This site poses a problem of charge and shape together. It sets aspartates and glutamates around a hydrophobic patch of tryptophan, leucine and valine, so a binder has to cover the nonpolar surface while accommodating the acids beside it.

The target is a DUF6527 family protein from Stenotrophomonas, possibly a single domain of it: MRILDSILNAFRRATSYIRGDLKVISMQGDQLPERFRNRHAVLMVDHGEQWSLGLNCPCGCGEVIELLLVEEVDQNWSLHIDQIGRPTLKPSIWKSTGCRSHFWVTNGQIKWCA

The starting binder is a nanobody of 118 residues: EVQLQESGGGLVQAGGSLRLSCAASGSTSSIRLMGWYRQAPGKQREVVAVILRSGAAQYVDSVKGRFTISRDNAKNTVYLQMNSLKPEDTAVYYCNVRVAGSGGSEEWGKGTLVTVSS

Structure prediction before any mutation:
Amino acid sequence: MRILDSILNAFRRATSYIRGDLKVISMQGDQLPERFRNRHAVLMVDHGEQWSLGLNCPCGCGEVIELLLVEEVDQNWSLHIDQIGRPTLKPSIWKSTGCRSHFWVTNGQIKWCA
Amino acid sequence: EVQLQESGGGLVQAGGSLRLSCAASGSTSSIRLMGWYRQAPGKQREVVAVILRSGAAQYVDSVKGRFTISRDNAKNTVYLQMNSLKPEDTAVYYCNVRVAGSGGSEEWGKGTLVTVSS
């Protein structure tokens, strides 16, 4: 069972790489790195607690989106990371300013809203 | 250890505005998350808004578009700009911080009363 899971995950990783899916990269600290790759979603962690997730806006505008993952707000973002490191976020991301992009992140893939 | 002092509460008519301030002192370099909570009479304390050092913030749905949380990291102060106030916003407003480190401790202010008359 574990060997089959490893083979399936290797296949999923190769397909995901070709497709350009987002991948979660965990970092320690209190601030996002100044720059990071567009295909990365940077998870800020401190003492095992997830504080925020940062991503470059997929529209290409150059803005960084930082989503709070803290439990203090019930309407915060939920993050699921699959076995190959791809994020799923709920609810959708809807920027109120700038490019005003509206999209879902599902298994590392961007699904645009109208 | 962190000490918190709220200010800016008061009596205002519906549709009006208030700005709350909360100054933190003590071991402020460890502050990670600052926020505002409120407790109406007979109700449980509820989150209003929280903000990270980066300025990233989240609000409870009932105040989105009306309230704005902000912070001045140099002054270790968090603000809550409350616009278009409604009688249901009447509550004691509390400042809260969570610090980084072992235990993830919280500190609370003493509260400031906001009363919105109809």

All structures and binding effects here are predicted by computation, and none is measured in a laboratory. Numbering runs sequentially along each chain, without an antibody scheme. Every mutation is in the binder, and each candidate is built on the running best.

For binding to the target, R to Q at position 98 is predicted to be highly detrimental. In CDR3, R98 forms salt bridges with target E49 and E72 and lies against target W51. The glutamine variant has no reliable pose, probably because a shorter, neutral side chain cannot bridge those acids.

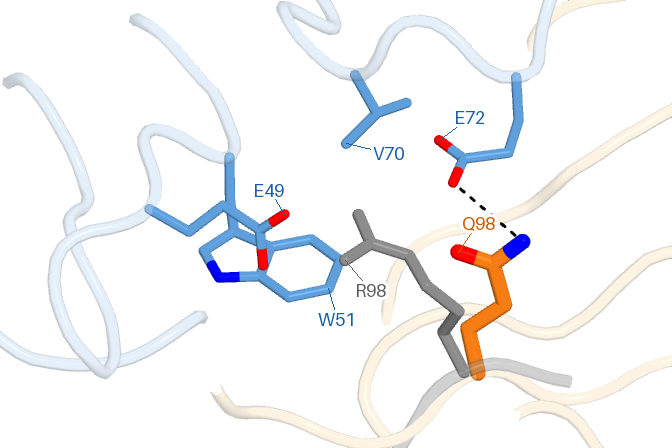
R to Q at position 98 near target E49, W51 and E72, with the old side chain gray, the new one orange and target residues blue. In every panel, a dashed line is a polar contact in that particular model; some don't hold up in repeat predictions, and the text doesn't count them.

Benchmarked against the running best, the variant with L to F at position 52 and S to T at 54 ranks far lower for predicted binding. In CDR2, L52 rests on target W51 and L68, and S54 hydrogen-bonds to target E66. Its placement is uncertain, and the added bulk at either position could be responsible.

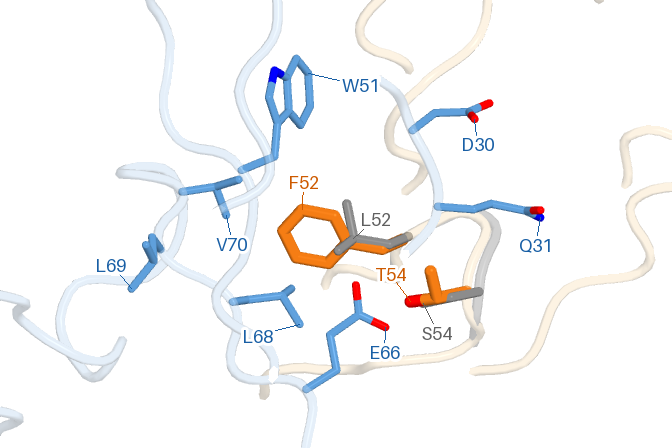
L to F at 52 and S to T at 54, overlaid on the earlier pose near target W51, E66 and L68.

With Y to D at position 59, predicted binding outperforms the running best, and the mutation is kept. This CDR2 tyrosine only grazes target V73 and the aspartate makes no lasting contact, so the contacts leave the gain unexplained.

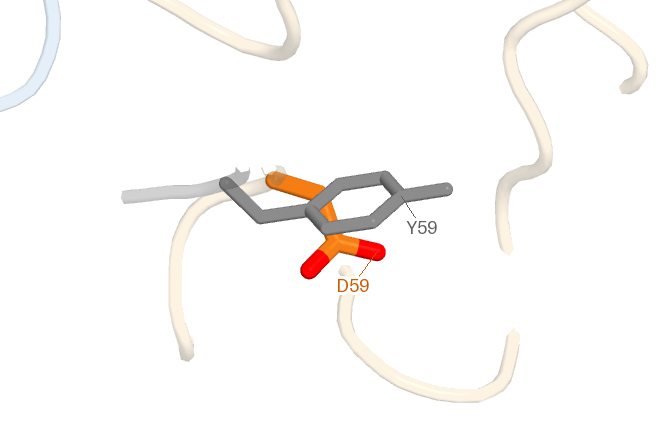
Y to D at 59, with no target residue close enough to draw.

Swapped into the running best, L to I at position 33 and V to P at 50 sharply impair predicted binding. L33 in CDR1 contacts target V70 and E72, and V50 in CDR2 contacts target V73. Both replacements remain nonpolar, yet no dependable pose emerges.

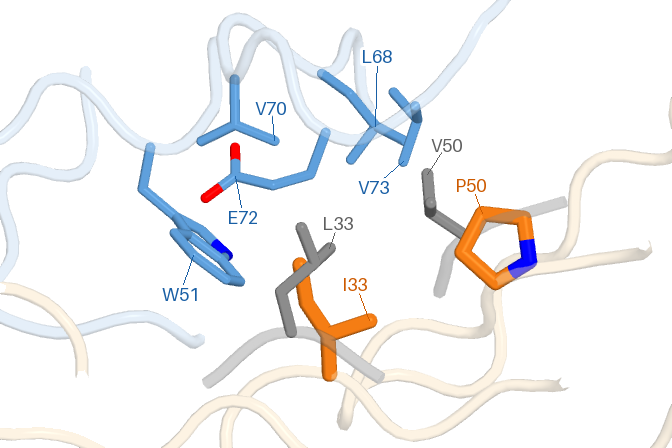
L to I at 33 and V to P at 50, near target V70, E72 and V73.

For binding, the same pair, L to I at 33 and V to P at 50, combined with E to T at 106 is predicted to be beneficial. All three carry forward. I33 adds target W51 to leucine's contacts, and P50 shifts to target E72. Binder L52 gains target V70, while binder R32 loses a salt bridge to target D46.

Only position 106, in CDR3, separates this candidate from the previous one, so that mutation makes the difference in this background. E106 sits close to target E72, whereas threonine has no stable contact, which suggests relief of repulsion between two acids.

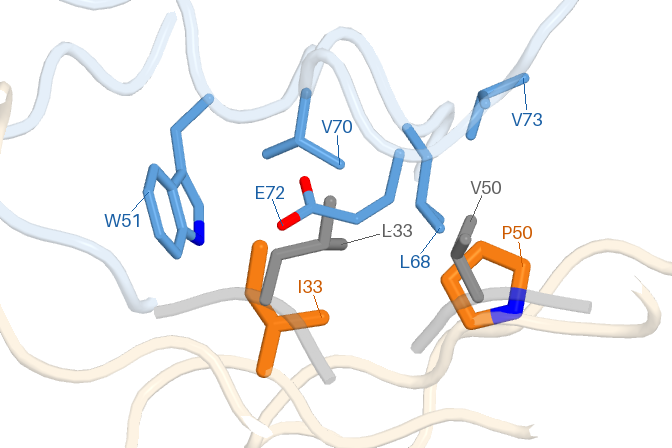
L to I at 33 and V to P at 50, near target W51, V70 and E72.

Against the running best, R to H at position 53 with S to N at 54 ranks far lower for predicted binding. R53 in CDR2 pairs with target D30, and S54 with target E66. The variant cannot be placed reliably. Histidine, shorter and mostly neutral, may lose the salt bridge, though asparagine could also contribute.

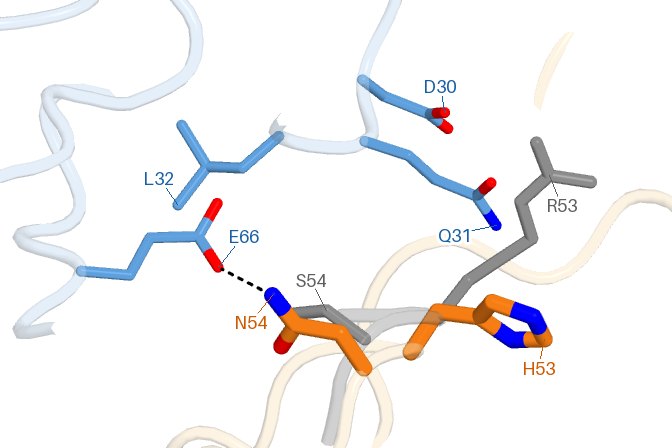
R to H at 53 and S to N at 54, near target D30, Q31 and E66.

The variant with L to W at position 52 and R to Y at 98 is predicted to underperform the running best by a wide margin. Its pose is unresolved. Tryptophan may crowd L52's place among target W51, L68 and V70, and tyrosine lacks R98's charge for target E49 and E72.

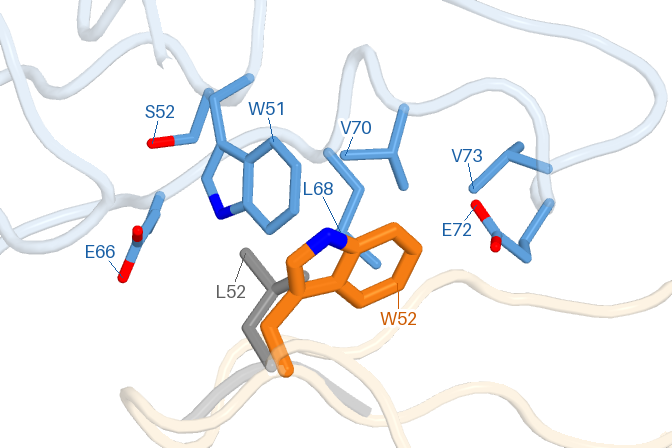
L to W at 52, overlaid on the earlier pose near target W51, L68 and V70.

Swapped in alone, R to E at position 53 severely impairs predicted binding and leaves no trustworthy pose. It puts an acid where arginine pairs with target D30, presumably turning attraction into repulsion.

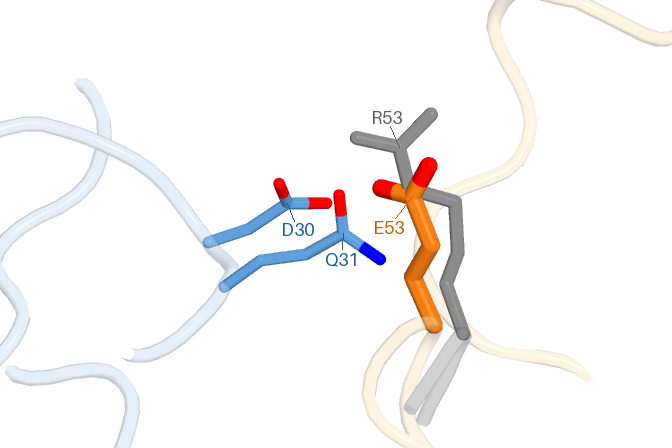
R to E at 53, overlaid on the earlier pose near target D30 and Q31.

For binding, I to L at position 33 with R to G at 98 is predicted to be strongly detrimental. I33 covers target W51, V70 and E72, and leucine has occupied that place before. The variant has no settled pose, and glycine, which removes the side chain bridging target E49 and E72, is the likelier cause.

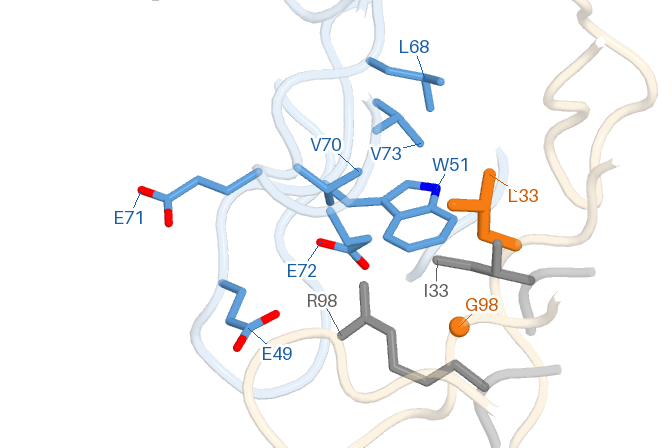
I to L at 33 and R to G at 98, near target E49, W51, V70 and E72.

Benchmarked against the running best, R to F at position 53 with R to D at 98 ranks far lower for predicted binding. The arginines that pair with target D30, E49 and E72 are both gone, and aspartate adds a like charge. Either mutation could explain why no credible pose forms.

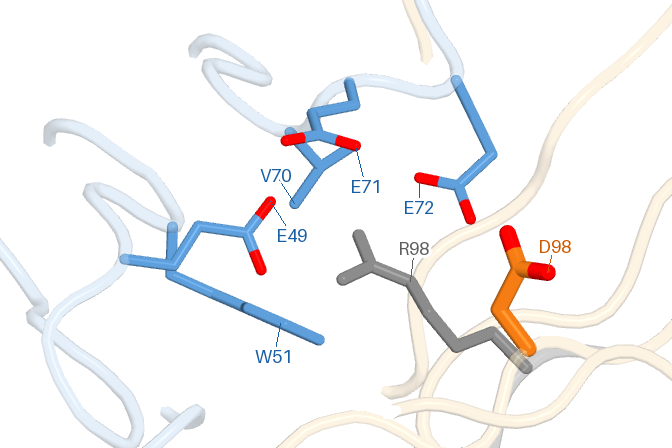
R to D at 98, overlaid on the earlier pose near target E49, W51 and E72.

With L to A at position 52, predicted binding falls far short of the running best. The pose becomes uncertain, plausibly because a methyl group cannot fill leucine's space against target W51, L68 and V70.

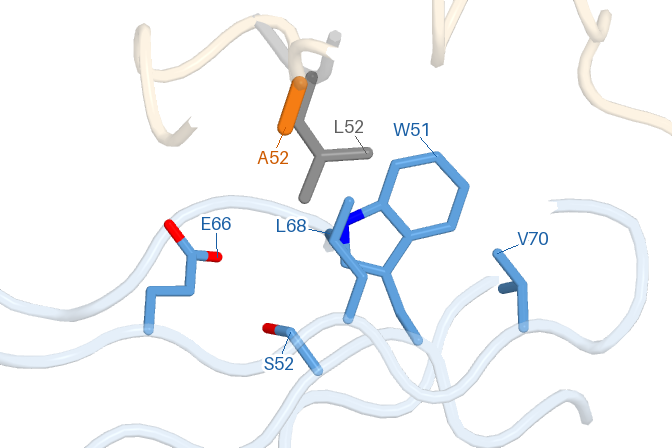
L to A at 52, near target W51, L68 and V70.

Introduced together, A to Y at position 56 and R to M at 98 greatly impair predicted binding, with no dependable placement. A56 in CDR2 lies against target E66, where a ring may not fit. Methionine retains much of arginine's length but offers no charge to target E49 and E72.

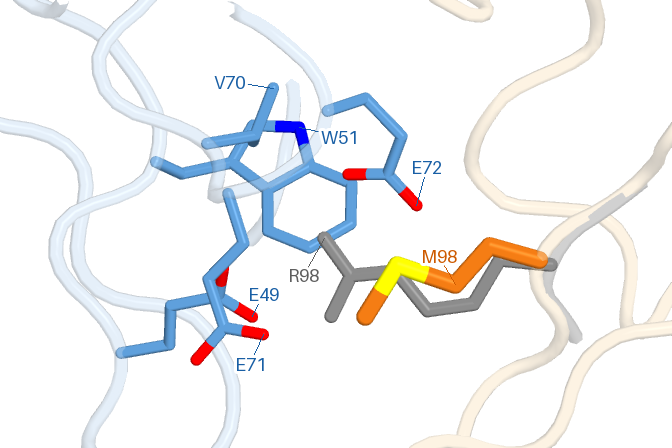
R to M at 98, overlaid on the earlier pose near target E49, W51 and E72.

For binding, L to M at position 52 is predicted to be very detrimental. Methionine is hydrophobic and close to leucine in size, yet the variant finds no reliable pose. The patch of target W51, L68 and V70 seems to select for leucine's branched shape.

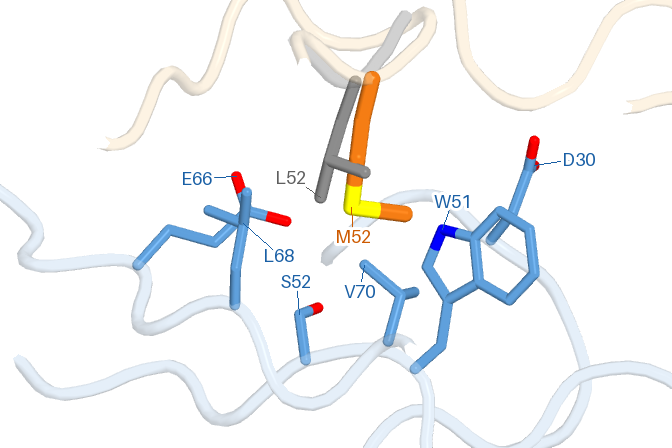
L to M at 52, overlaid on the earlier pose near target W51, L68 and V70.

Compared with the running best, the variant with S to T at position 54, R to S at 98 and G to S at 101 ranks far lower for predicted binding. Its pose is undetermined. S54 bonds to target E66, and G101 in CDR3 just brushes target D46 and H47. Losing R98's salt bridges could suffice, though no mutation is isolated here.

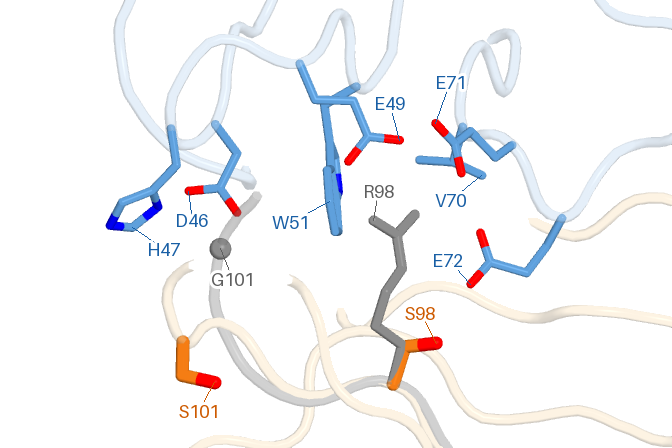
R to S at 98 and G to S at 101, overlaid on the earlier pose near target D46, H47, E49 and E72.

The variant with I to V at position 33, A to P at 56 and R to N at 98 is predicted to underperform the running best badly. No firm pose results. Valine offers less surface to target W51 and V70, proline constrains the backbone beside target E66, and asparagine leaves target E49 and E72 without a countercharge. Any of these may contribute.

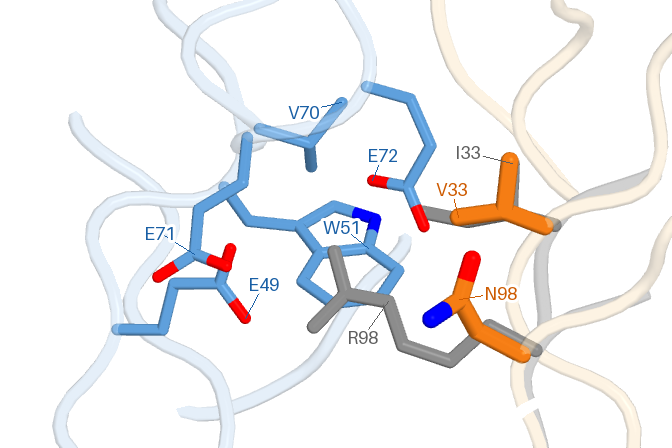
I to V at 33 and R to N at 98, overlaid on the earlier pose near target E49, W51, V70 and E72.

Swapped into the running best, I to R at position 33, P to V at 50 and T to N at 106 heavily impair predicted binding. R33 keeps target W51 and V70 and even forms a salt bridge with target E72. V50 moves from target E72 to V70, which binder L52 no longer reaches, and N106 makes no steady contact. Disturbed hydrophobic packing may outweigh the new ion pair.

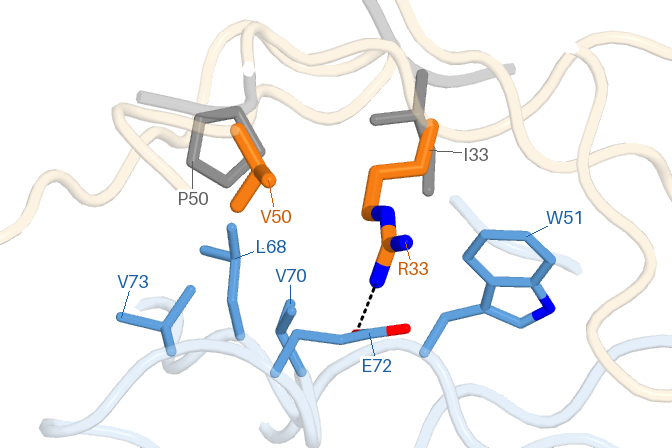
I to R at 33 and P to V at 50, near target W51, V70 and E72.

For binding, S to T at position 54 with G to R at 101 is predicted to be highly detrimental. The variant's placement is unclear. Threonine's methyl might disturb the hydrogen bond to target E66, or arginine might not fit where glycine skims target D46 and H47.

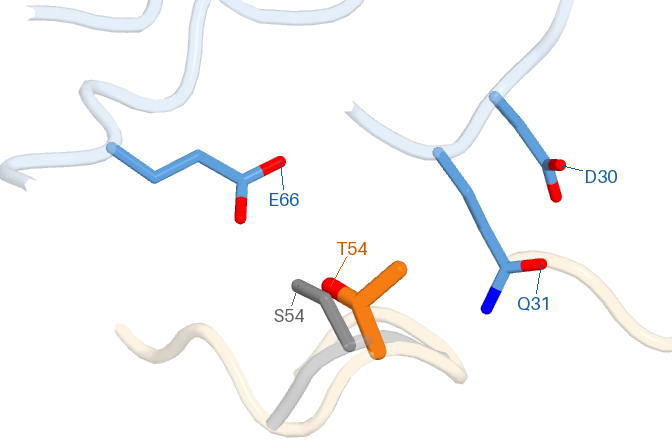
S to T at 54, overlaid on the earlier pose near target D30, Q31 and E66.

Benchmarked against the running best, P to V at position 50 with D to Y at 59 ranks higher for predicted binding, and both are kept. V50 retains proline's contact with target E72 and adds target L68, while neither residue at 59 holds a contact. Fuller hydrophobic packing is a plausible reason, but the mutations are not separated.

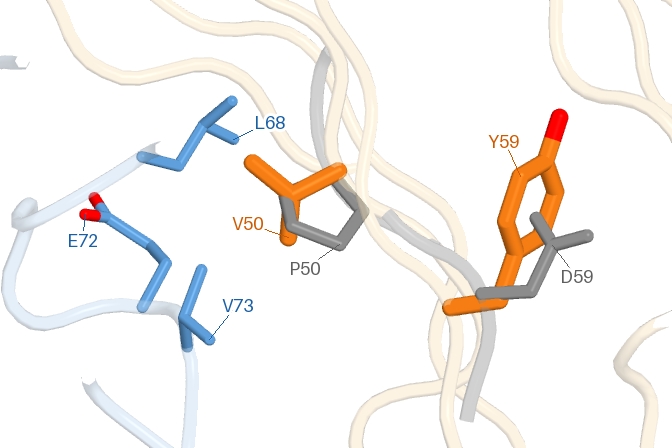
P to V at 50 and D to Y at 59, near target L68, E72 and V73.

That candidate is the overall best, with a confidently modelled interface and far better predicted binding than the start. Positions 50 and 59 are back to their original residues, leaving only L to I at 33 and E to T at 106.

Its sequence is: EVQLQESGGGLVQAGGSLRLSCAASGSTSSIRIMGWYRQAPGKQREVVAVILRSGAAQYVDSVKGRFTISRDNAKNTVYLQMNSLKPEDTAVYYCNVRVAGSGGSTEWGKGTLVTVSS

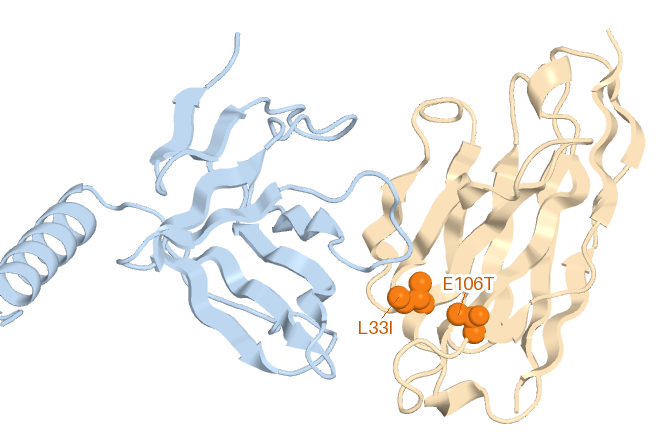
The final complex, with the target pale blue, the binder pale orange and side chains that differ from the start as orange spheres.

The predictions favor a binder that meets this target's acids with arginines. Binder R98 pairs with target E49 and E72, and binder R53 with target D30, and every candidate replacing either fares far worse. Binder R32, never mutated, reaches target D30 and D46. Near target E72, they favor a neutral threonine over glutamate at binder position 106.

Over target W51, L68 and V70, they favor branched aliphatic side chains: binder I33, V50 and especially L52, where neither alanine nor methionine substitutes. At the edge, binder S54 and A56 suit target E66, although neither is varied alone, and binder Q58 hydrogen-bonds to the backbone of target Q75. The predictions argue against acids facing the target's acids, against resizing binder position 52, and against trading hydrophobic fit for an extra salt bridge.